# Mutations in a minibinder against a DUF1801 domain-containing protein

The target is a DUF1801 domain-containing protein from Rhodobacterales.

Target sequence: MGFVLDTRLGTFEDVAAKVPAHRPLLEAIRALVARHAPGAVESASAREGSVWWGMGGNKMKDGFAWAMPHKAHVNFGFMQGAHLPDPQGRLDGTGKSLRHVKLRTPAEVEDPALAALLDAAVAERRAAAEGAPGHDTKG

Starting binder: MKKLKMEVIRDEDGNIYIYLYFEDDEYYRFEILQDEDGSIEIYFYNDDGDVTDITLEEFIEKLKELQ

Computed backbone of the complex, before any changes:
């Protein structure tokens, strides 16, 4: 997969192995993210049961997307989802920034609306990491 | 009655993750994350897996409205 792995809290395998019924869907989401954000940092929490992707390992600061399985579906979410264009109305959520889509099958991952949301999320977080006035490099 | 459990994890960057869950539940209902700069976010999950987020300050304001 073209990720930089942050394994401090667990791995993708730790999450996927616990939910065999959702594993194909998690793998499809992971593949989508790898295609759209090559070189992203992939983090996972075995305790939380989730995987997230970002410009670095800090979930809240660096993260652009996450995947978390639930009983009947997998949430595919965007940490800055409230600020993303959503012309197809795919995003759910009412909080400050988090938005998500509920996915049930690997085929749903192929919806171009999801790819567009992911591209917007990656662009937002990449710009935040690179373009902020006074942003410290490597500090 | 199910027992409520709390787990605290710290990473190398100083982030703190607090998980609140019932003992035999695979899915927690409540997560608190504190960043290395001290910012605190609270995440709530309902039975359908919907997630929402609020800052600690906003949560406290909501509680004050209930007095």
């Amino acid at each position: 997969m073209g990720f930089v792995l942050d394994t401090r809290l667990g791995t993708f395998e730790d999450v996927a192995a616990k939910v065999p019924a959702h594993r194909p869907l998690l793998e499809a989401i992971r593949a989508l993210v790898a295609r759209h954000a090559p070189g992203a940092v992939e983090s996972a929490s075995a305790r939380e049961g989730s995987v997230w992707w970002g410009m670095g390992g800090n979930k809240m600061k660096d993260g652009f997307a996450w995947a978390m399985p639930h009983k009947a579906h997998v949430n595919f979410g965007f940490m800055q989802g409230a600020h993303l264009p959503d012309p197809q109305g795919r995003l759910d959520g009412t909080g400050k920034s988090l938005r998500h889509v509920k996915l049930r099958t690997p085929a749903e991952v192929e919806d171009p609306a999801l790819a567009a949301l992911l591209d917007a999320a990656v662009a937002e977080r990449r710009a935040a990491a690179e373009g902020a006035p006074g942003h410290d490099t490597k500090g | 009655m199910k027992k409520l459990k709390m787990e605290v994890i710290r990473d190398e960057d100083g982030n703190i993750y607090i998980y609140l869950y019932f003992e035999d539940d695979e899915y927690y209902r409540f997560e608190i994350l504190q960043d290395e700069d001290g910012s605190i976010e609270i995440y709530f999950y309902n039975d359908d897996g919907d997630v929402t987020d609020i800052t600690l300050e906003e949560f406290i304001e909501k509680l004050k409205e209930l007095q």

All structures and binding effects here are computed predictions, not measurements.

## Lysine in place of Glu12

The starting binder has no reliable placement on the target, so its loop residue Glu12 has no assignable contacts. What does reversing this charge do?

Prediction: The mutation is expected to hurt. The mutant also lacks a reliable placement, so contacts offer no explanation.

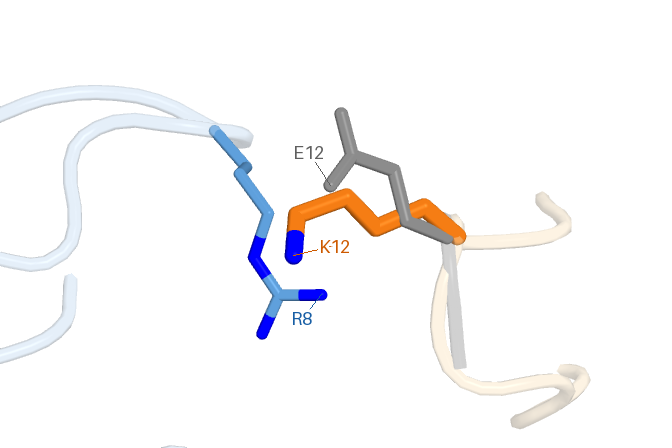
Lysine in place of Glu12 beside target Arg8, with the old side chain gray, the new one orange and target residues blue. Dashes in these pictures mark polar contacts in a single prediction; the text goes by what most predictions agree on, which may be fewer bonds.

## Tryptophan in place of Ser39, glutamate in place of Thr52

Ser39 and Thr52 lie on the starting binder's fourth and fifth strands, with no defined partners. How do a large aromatic ring and an acid fare there?

Prediction: Predicted affinity rises sharply, and this mutant becomes the current lead. A defined complex appears, with Trp39 against target His135 and Glu52 hydrogen-bonded to target Thr94. Either contact may anchor the binder; their contributions cannot be separated.

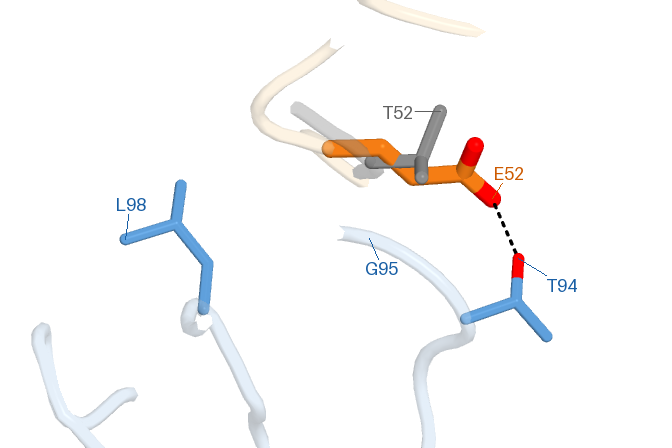
Glutamate in place of Thr52, with target Thr94, Gly95 and Leu98.

## Glutamate in place of Asp53

On the binder's fifth strand, Asp53 pairs backbone to backbone with target Lys96 and hydrogen-bonds along the main chain of the target's Lys96–Leu98 loop and to Ser97. Does one extra methylene matter?

Prediction: The mutant is predicted to bind far more weakly, and no longer docks reliably. Since the charge is unchanged, the loop probably demands aspartate's exact reach.

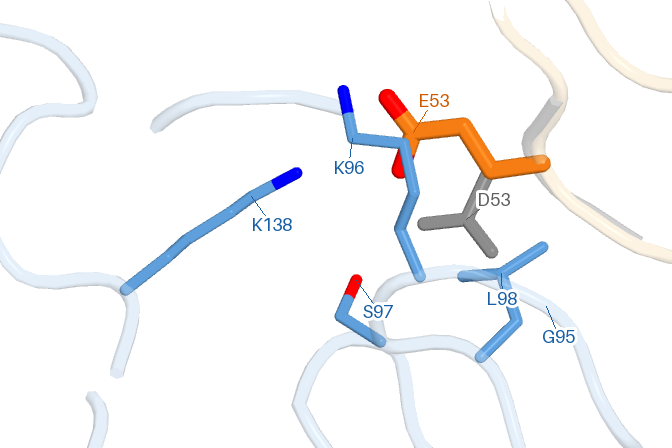
Glutamate in place of Asp53, overlaid on the earlier pose, with target Lys96, Ser97 and Leu98.

## Lysine in place of Leu33

Leu33, on the binder's third strand, rests against target Lys59 and Met60. What follows from putting a charge here?

Prediction: The predicted effect is strongly negative, and the binding mode becomes uncertain. Lysine likely spoils nonpolar packing while bringing a positive charge toward target Lys59.

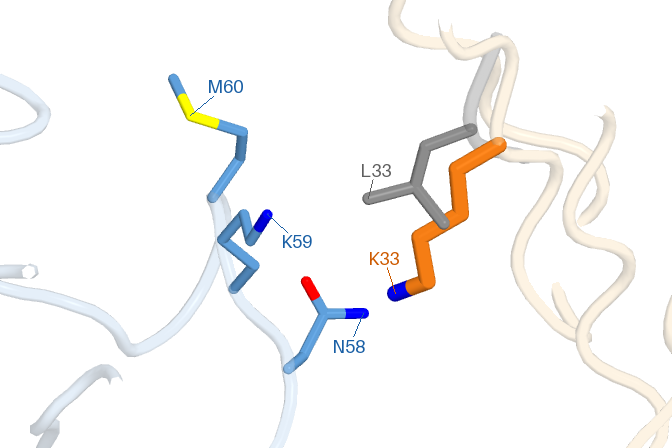
Lysine in place of Leu33, with target Asn58, Lys59 and Met60.

## Valine in place of Tyr17

Tyr17, on the binder's second strand, touches target Leu9. How does a smaller, strand-favoring side chain compare?

Prediction: Predicted affinity falls steeply. No dependable complex forms, perhaps because valine cannot span the distance to target Leu9 as the ring does.

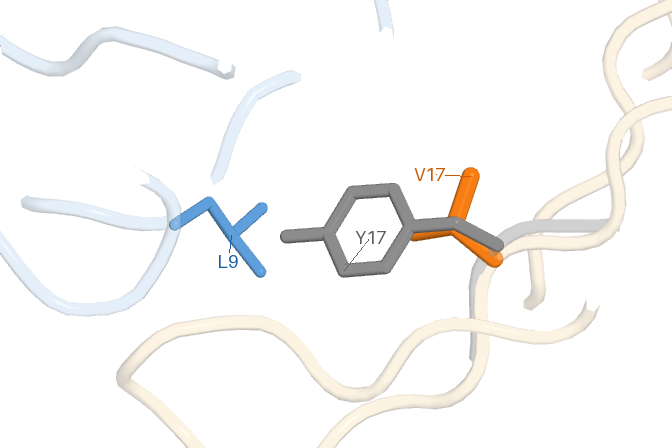
Valine in place of Tyr17, overlaid on the earlier pose, with target Leu9.

## Asparagine in place of Asp48

The binder's loop residue Asp48 hydrogen-bonds through its backbone to target His70. What does removing its charge do?

Prediction: The mutation is predicted to be deleterious. The backbone now bonds to target Lys102 instead, and binder Gly49 also loses target His70. The loop seems to settle differently, which contacts gained elsewhere apparently do not offset.

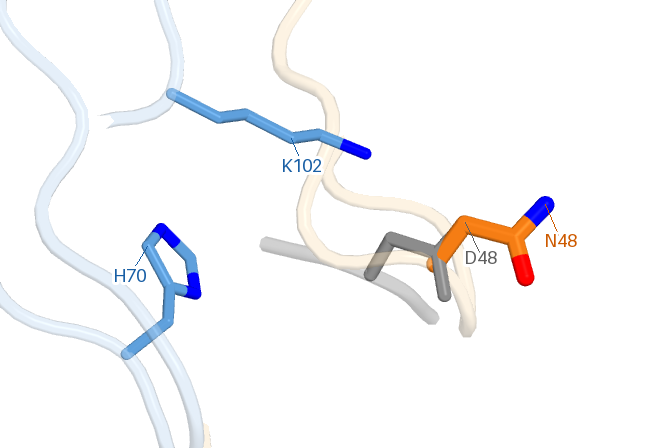
Asparagine in place of Asp48, with target His70 and Lys102.

## Glutamine in place of Asp37, leucine in place of Asp50

Binder Asp37, in a loop, forms a salt bridge with target Lys61. Asp50, on the fifth strand, forms another with target Lys102 and hydrogen-bonds to target His100. What happens when both become neutral?

Prediction: The pair is expected to hurt badly, leaving no trustworthy placement. Lost attraction to the target's lysines is a plausible cause, though neither mutation is tested alone.

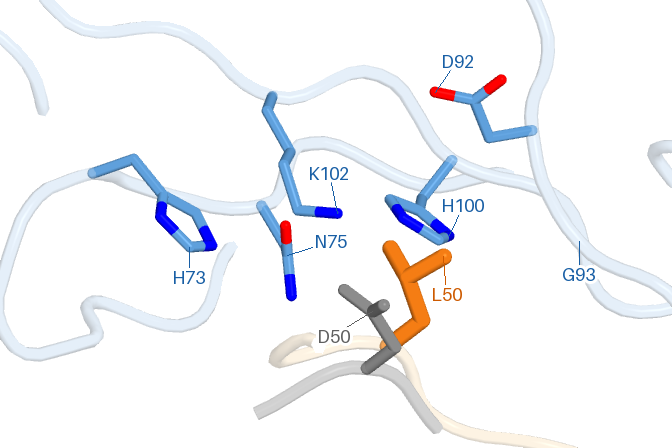
Leucine in place of Asp50, overlaid on the earlier pose, with target Asn75, His100 and Lys102.

## Aspartate in place of Glu52

Glu52, on the current lead's fifth strand, hydrogen-bonds to target Thr94. What does shortening it do?

Prediction: This mutant is predicted to bind more tightly and becomes the current lead. Asp52 keeps that bond, adds bonds to the backbone of target Thr94 and Gly95, and nestles against the Gly93–Gly95 stretch. A closer fit to this loop may outweigh the hydrogen bonds lost by binder Gly49 and Asp53.

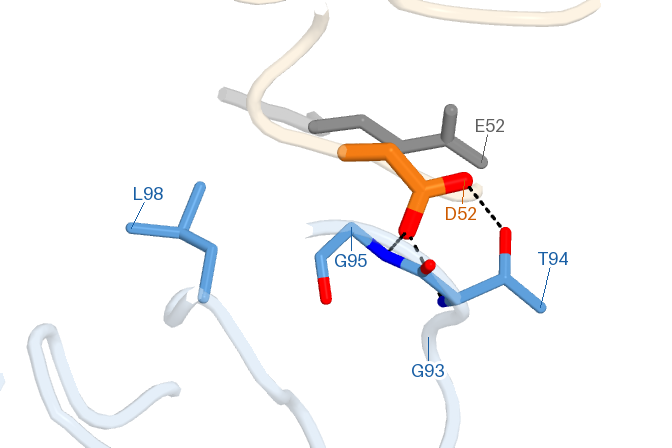
Aspartate in place of Glu52, with target Gly93, Thr94 and Gly95.

## Asparagine in place of Glu7, tyrosine in place of Glu36

Glu7, on the binder's first strand, forms a salt bridge with target Arg47, while loop residue Glu36 only grazes target Asn58 and Lys61. What comes of replacing both acids?

Prediction: Predicted affinity falls. Asn7 still touches target Arg47 but cannot pair with its charge, and Tyr36 remains peripheral. The missing salt bridge may be responsible, although binder Asp35 gains one with target Lys61 and the two mutations are not separated.

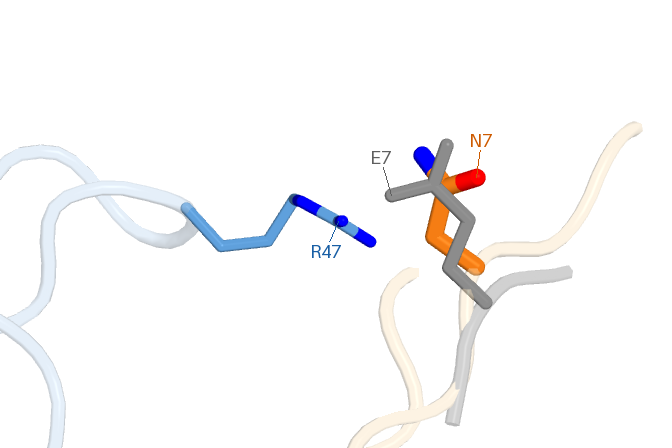
Asparagine in place of Glu7, with target Arg47.

## Arginine in place of Tyr45

Tyr45, on the binder's fourth strand, lies against target Met68. How does a flexible, positive side chain compare with the ring?

Prediction: The predicted effect is positive, and Arg45 joins the current lead. It retains the contact with target Met68 and adds a hydrogen bond to the backbone of target Glu48, while binder Asp11 and Tyr27 gain packing. Arginine's hydrocarbon stem probably substitutes for the ring as its tip donates the new bond.

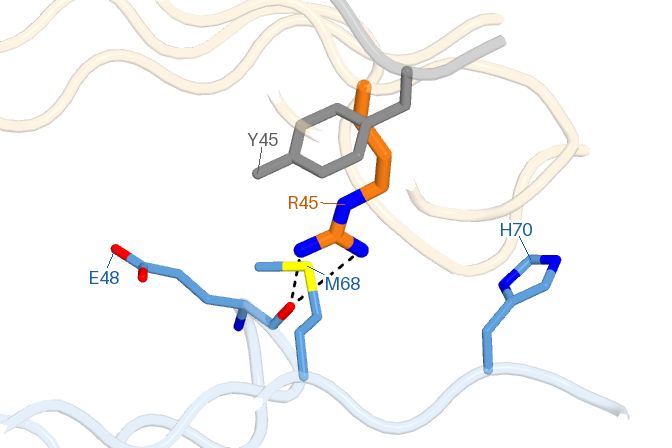
Arginine in place of Tyr45, with target Glu48, Met68 and His70.

## Histidine in place of Tyr43, tyrosine in place of Asp53

Binder Tyr43, on the fourth strand, contacts target Leu98, and Asp53 hydrogen-bonds along the target's Lys96–Leu98 loop. What do these two new rings do?

Prediction: Together they are predicted to be highly deleterious. His43 finds no lasting partner, Tyr53 touches only target Leu98, and binder Asp52 loses its bonds to target Thr94. Disruption of the loop's hydrogen bonds would fit the earlier glutamate result at position 53, but His43 may contribute.

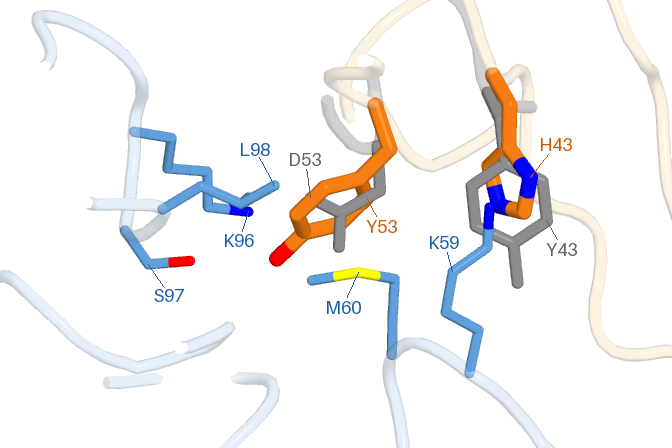
Histidine in place of Tyr43 and tyrosine in place of Asp53, with the old binder overlaid on the new pose near target Lys96, Ser97 and Leu98.

## Alanine in place of Glu12, glycine in place of Asp47

Both positions lie in binder loops. Glu12 leans on target Arg8, and the backbone of Asp47 hydrogen-bonds to target His70. What does trimming both side chains do?

Prediction: The pair is predicted to be neutral and is not kept. Ala12 only brushes target Arg8, while Gly47 preserves the backbone bond, which needs no side chain. Neither acid appears essential.

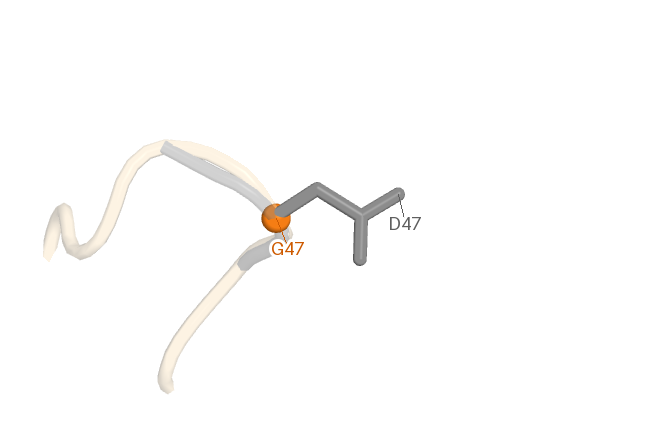
Glycine in place of Asp47, with no target residue near enough to draw.

## Tyrosine in place of Asp13

Asp13, in a binder loop, forms a salt bridge with target Arg8. How does an aromatic ring compare?

Prediction: Predicted affinity holds roughly steady, and the current lead stays. Tyr13 lies against target Arg8, possibly compensating for the lost charge pair. The salt bridge from binder Glu41 to target Lys96 also disappears.

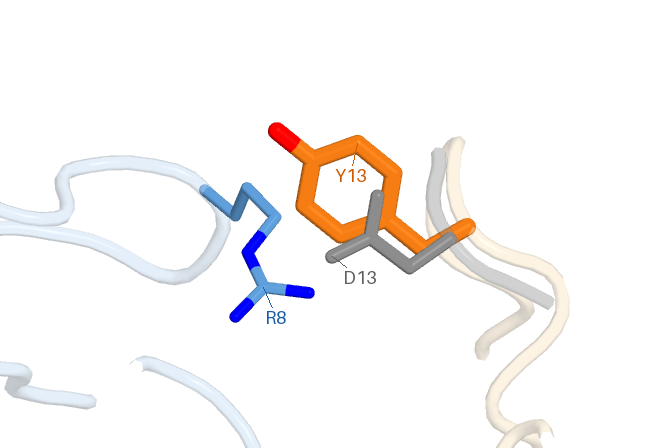
Tyrosine in place of Asp13, with target Arg8.

## Lysine in place of Asp52

Asp52, on the binder's fifth strand, touches and hydrogen-bonds to target Thr94 and Gly95. What follows from a longer side chain of opposite charge?

Prediction: Little change in binding is expected, so Asp52 remains. Lys52 still bonds to target Thr94 and touches Gly95, and binder Arg45 gains a bond to target His70. Engaging the loop may matter more here than charge or length, though shifts elsewhere could mask a cost.

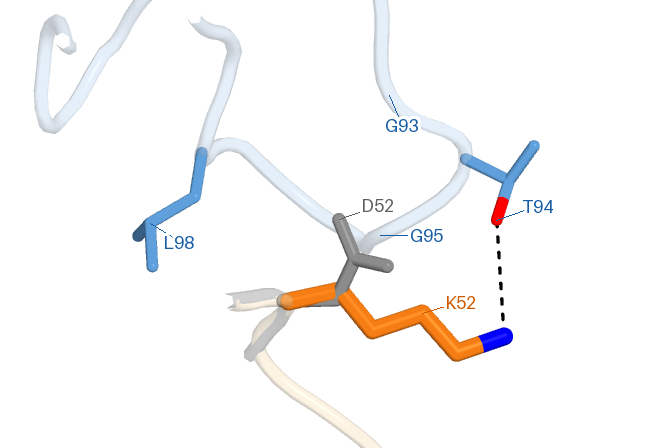
Lysine in place of Asp52, with target Gly93, Thr94 and Gly95.

## Lysine in place of Glu41

Glu41, on the binder's fourth strand, contacts target Met60 and forms a salt bridge with target Lys96. What does this charge reversal do?

Prediction: The mutant is predicted to bind about as tightly and is not adopted. Lys41 keeps the packing against target Met60 and bonds to the backbone of target Gly139, suggesting that the salt bridge is replaceable.

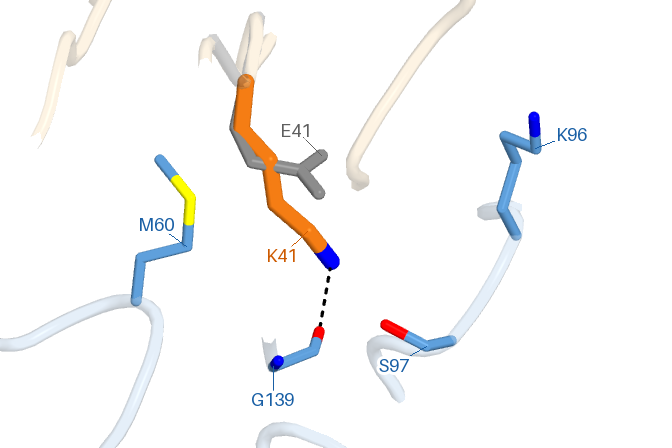
Lysine in place of Glu41, with target Met60, Lys96 and Gly139.

## Phenylalanine in place of Asp35, aspartate in place of Thr55

Asp35, on the binder's third strand, hydrogen-bonds to target Asn58 and His135 and touches Met60. Binder Thr55, in a loop, rests on target Lys96. How do a nonpolar ring and a new acid fare?

Prediction: Predicted affinity falls a long way. Phe35 touches target Asn58 and Met60 without hydrogen bonds, Asp55 has no stable contact, and binder Leu33 loses target Met60. Lost polar bonds and disturbed packing are likely causes, but either mutation could be responsible.

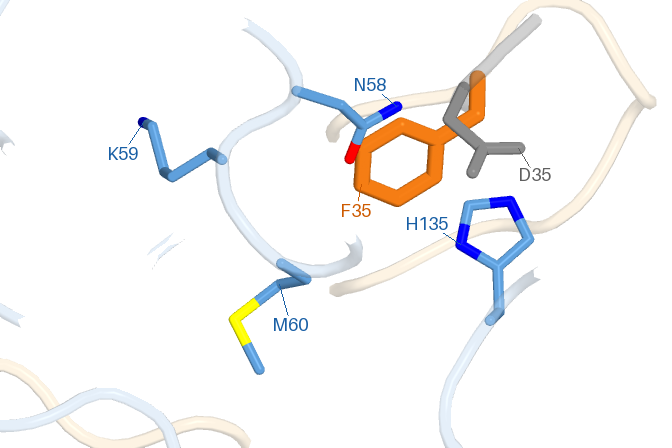
Phenylalanine in place of Asp35, with target Asn58, Met60 and His135.

## Phenylalanine in place of Tyr27, aspartate in place of Glu41

The binder's loop residue Tyr27 lies along target Arg47, Glu48 and Gly49, while Glu41 meets target Met60 and Lys96. What do two conservative mutations do?

Prediction: The predicted effect is negligible, and neither is retained. Phe27 shifts to target His70, while Asp41 keeps target Met60 and pairs with target Lys138. Both seem to find comparable alternative partners.

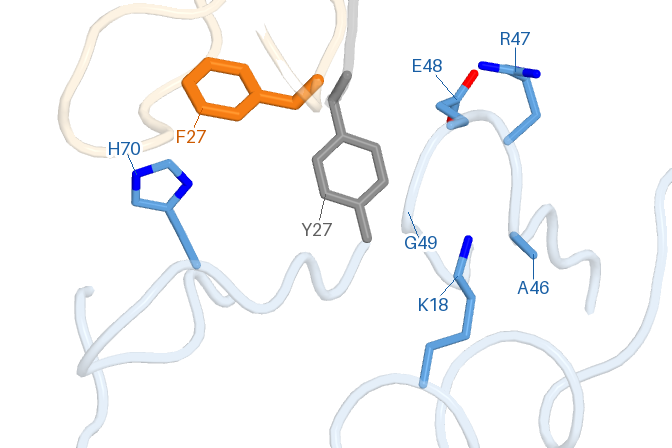
Phenylalanine in place of Tyr27, with target Arg47, Glu48, Gly49 and His70.

## What this target wants from a binder

The best design carries tryptophan in place of Ser39, arginine in place of Tyr45 and aspartate in place of Thr52. Its interface is confidently modelled, and it is predicted to bind far more tightly than the start.

Final binder: MKKLKMEVIRDEDGNIYIYLYFEDDEYYRFEILQDEDGWIEIYFRNDDGDVDDITLEEFIEKLKELQ

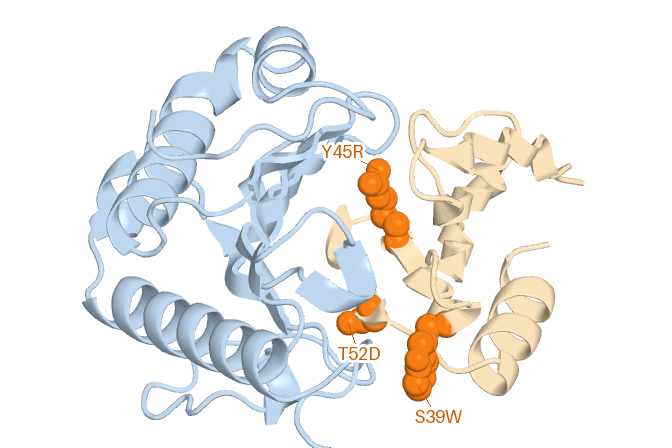
The final complex, with the target pale blue, the binder pale orange and side chains that differ from the start as orange spheres.

The predictions favor a binder strand that hydrogen-bonds along the target's Gly93–Leu98 loop. On the binder, position 53 calls for aspartate, with even glutamate disfavored. Position 52 suits a polar side chain that engages target Thr94 and Gly95, as both aspartate and lysine do.

They also favor substantial packing groups on the binder: Leu33 against target Lys59 and Met60, Tyr17 against target Leu9, and Arg45 against target Met68 with a bond to the target's Glu48 backbone. Binder Trp39 and Tyr43, and the acids at 7, 35, 37 and 50 that face basic or polar target residues, look worth keeping, although that evidence comes from paired mutations.

The changes to avoid are lysine at binder position 33, a small side chain such as valine at 17, asparagine at 48 and larger residues at 53. Positions 13, 27, 41 and 47 are predicted to tolerate the replacements tried, as position 12 tolerates alanine.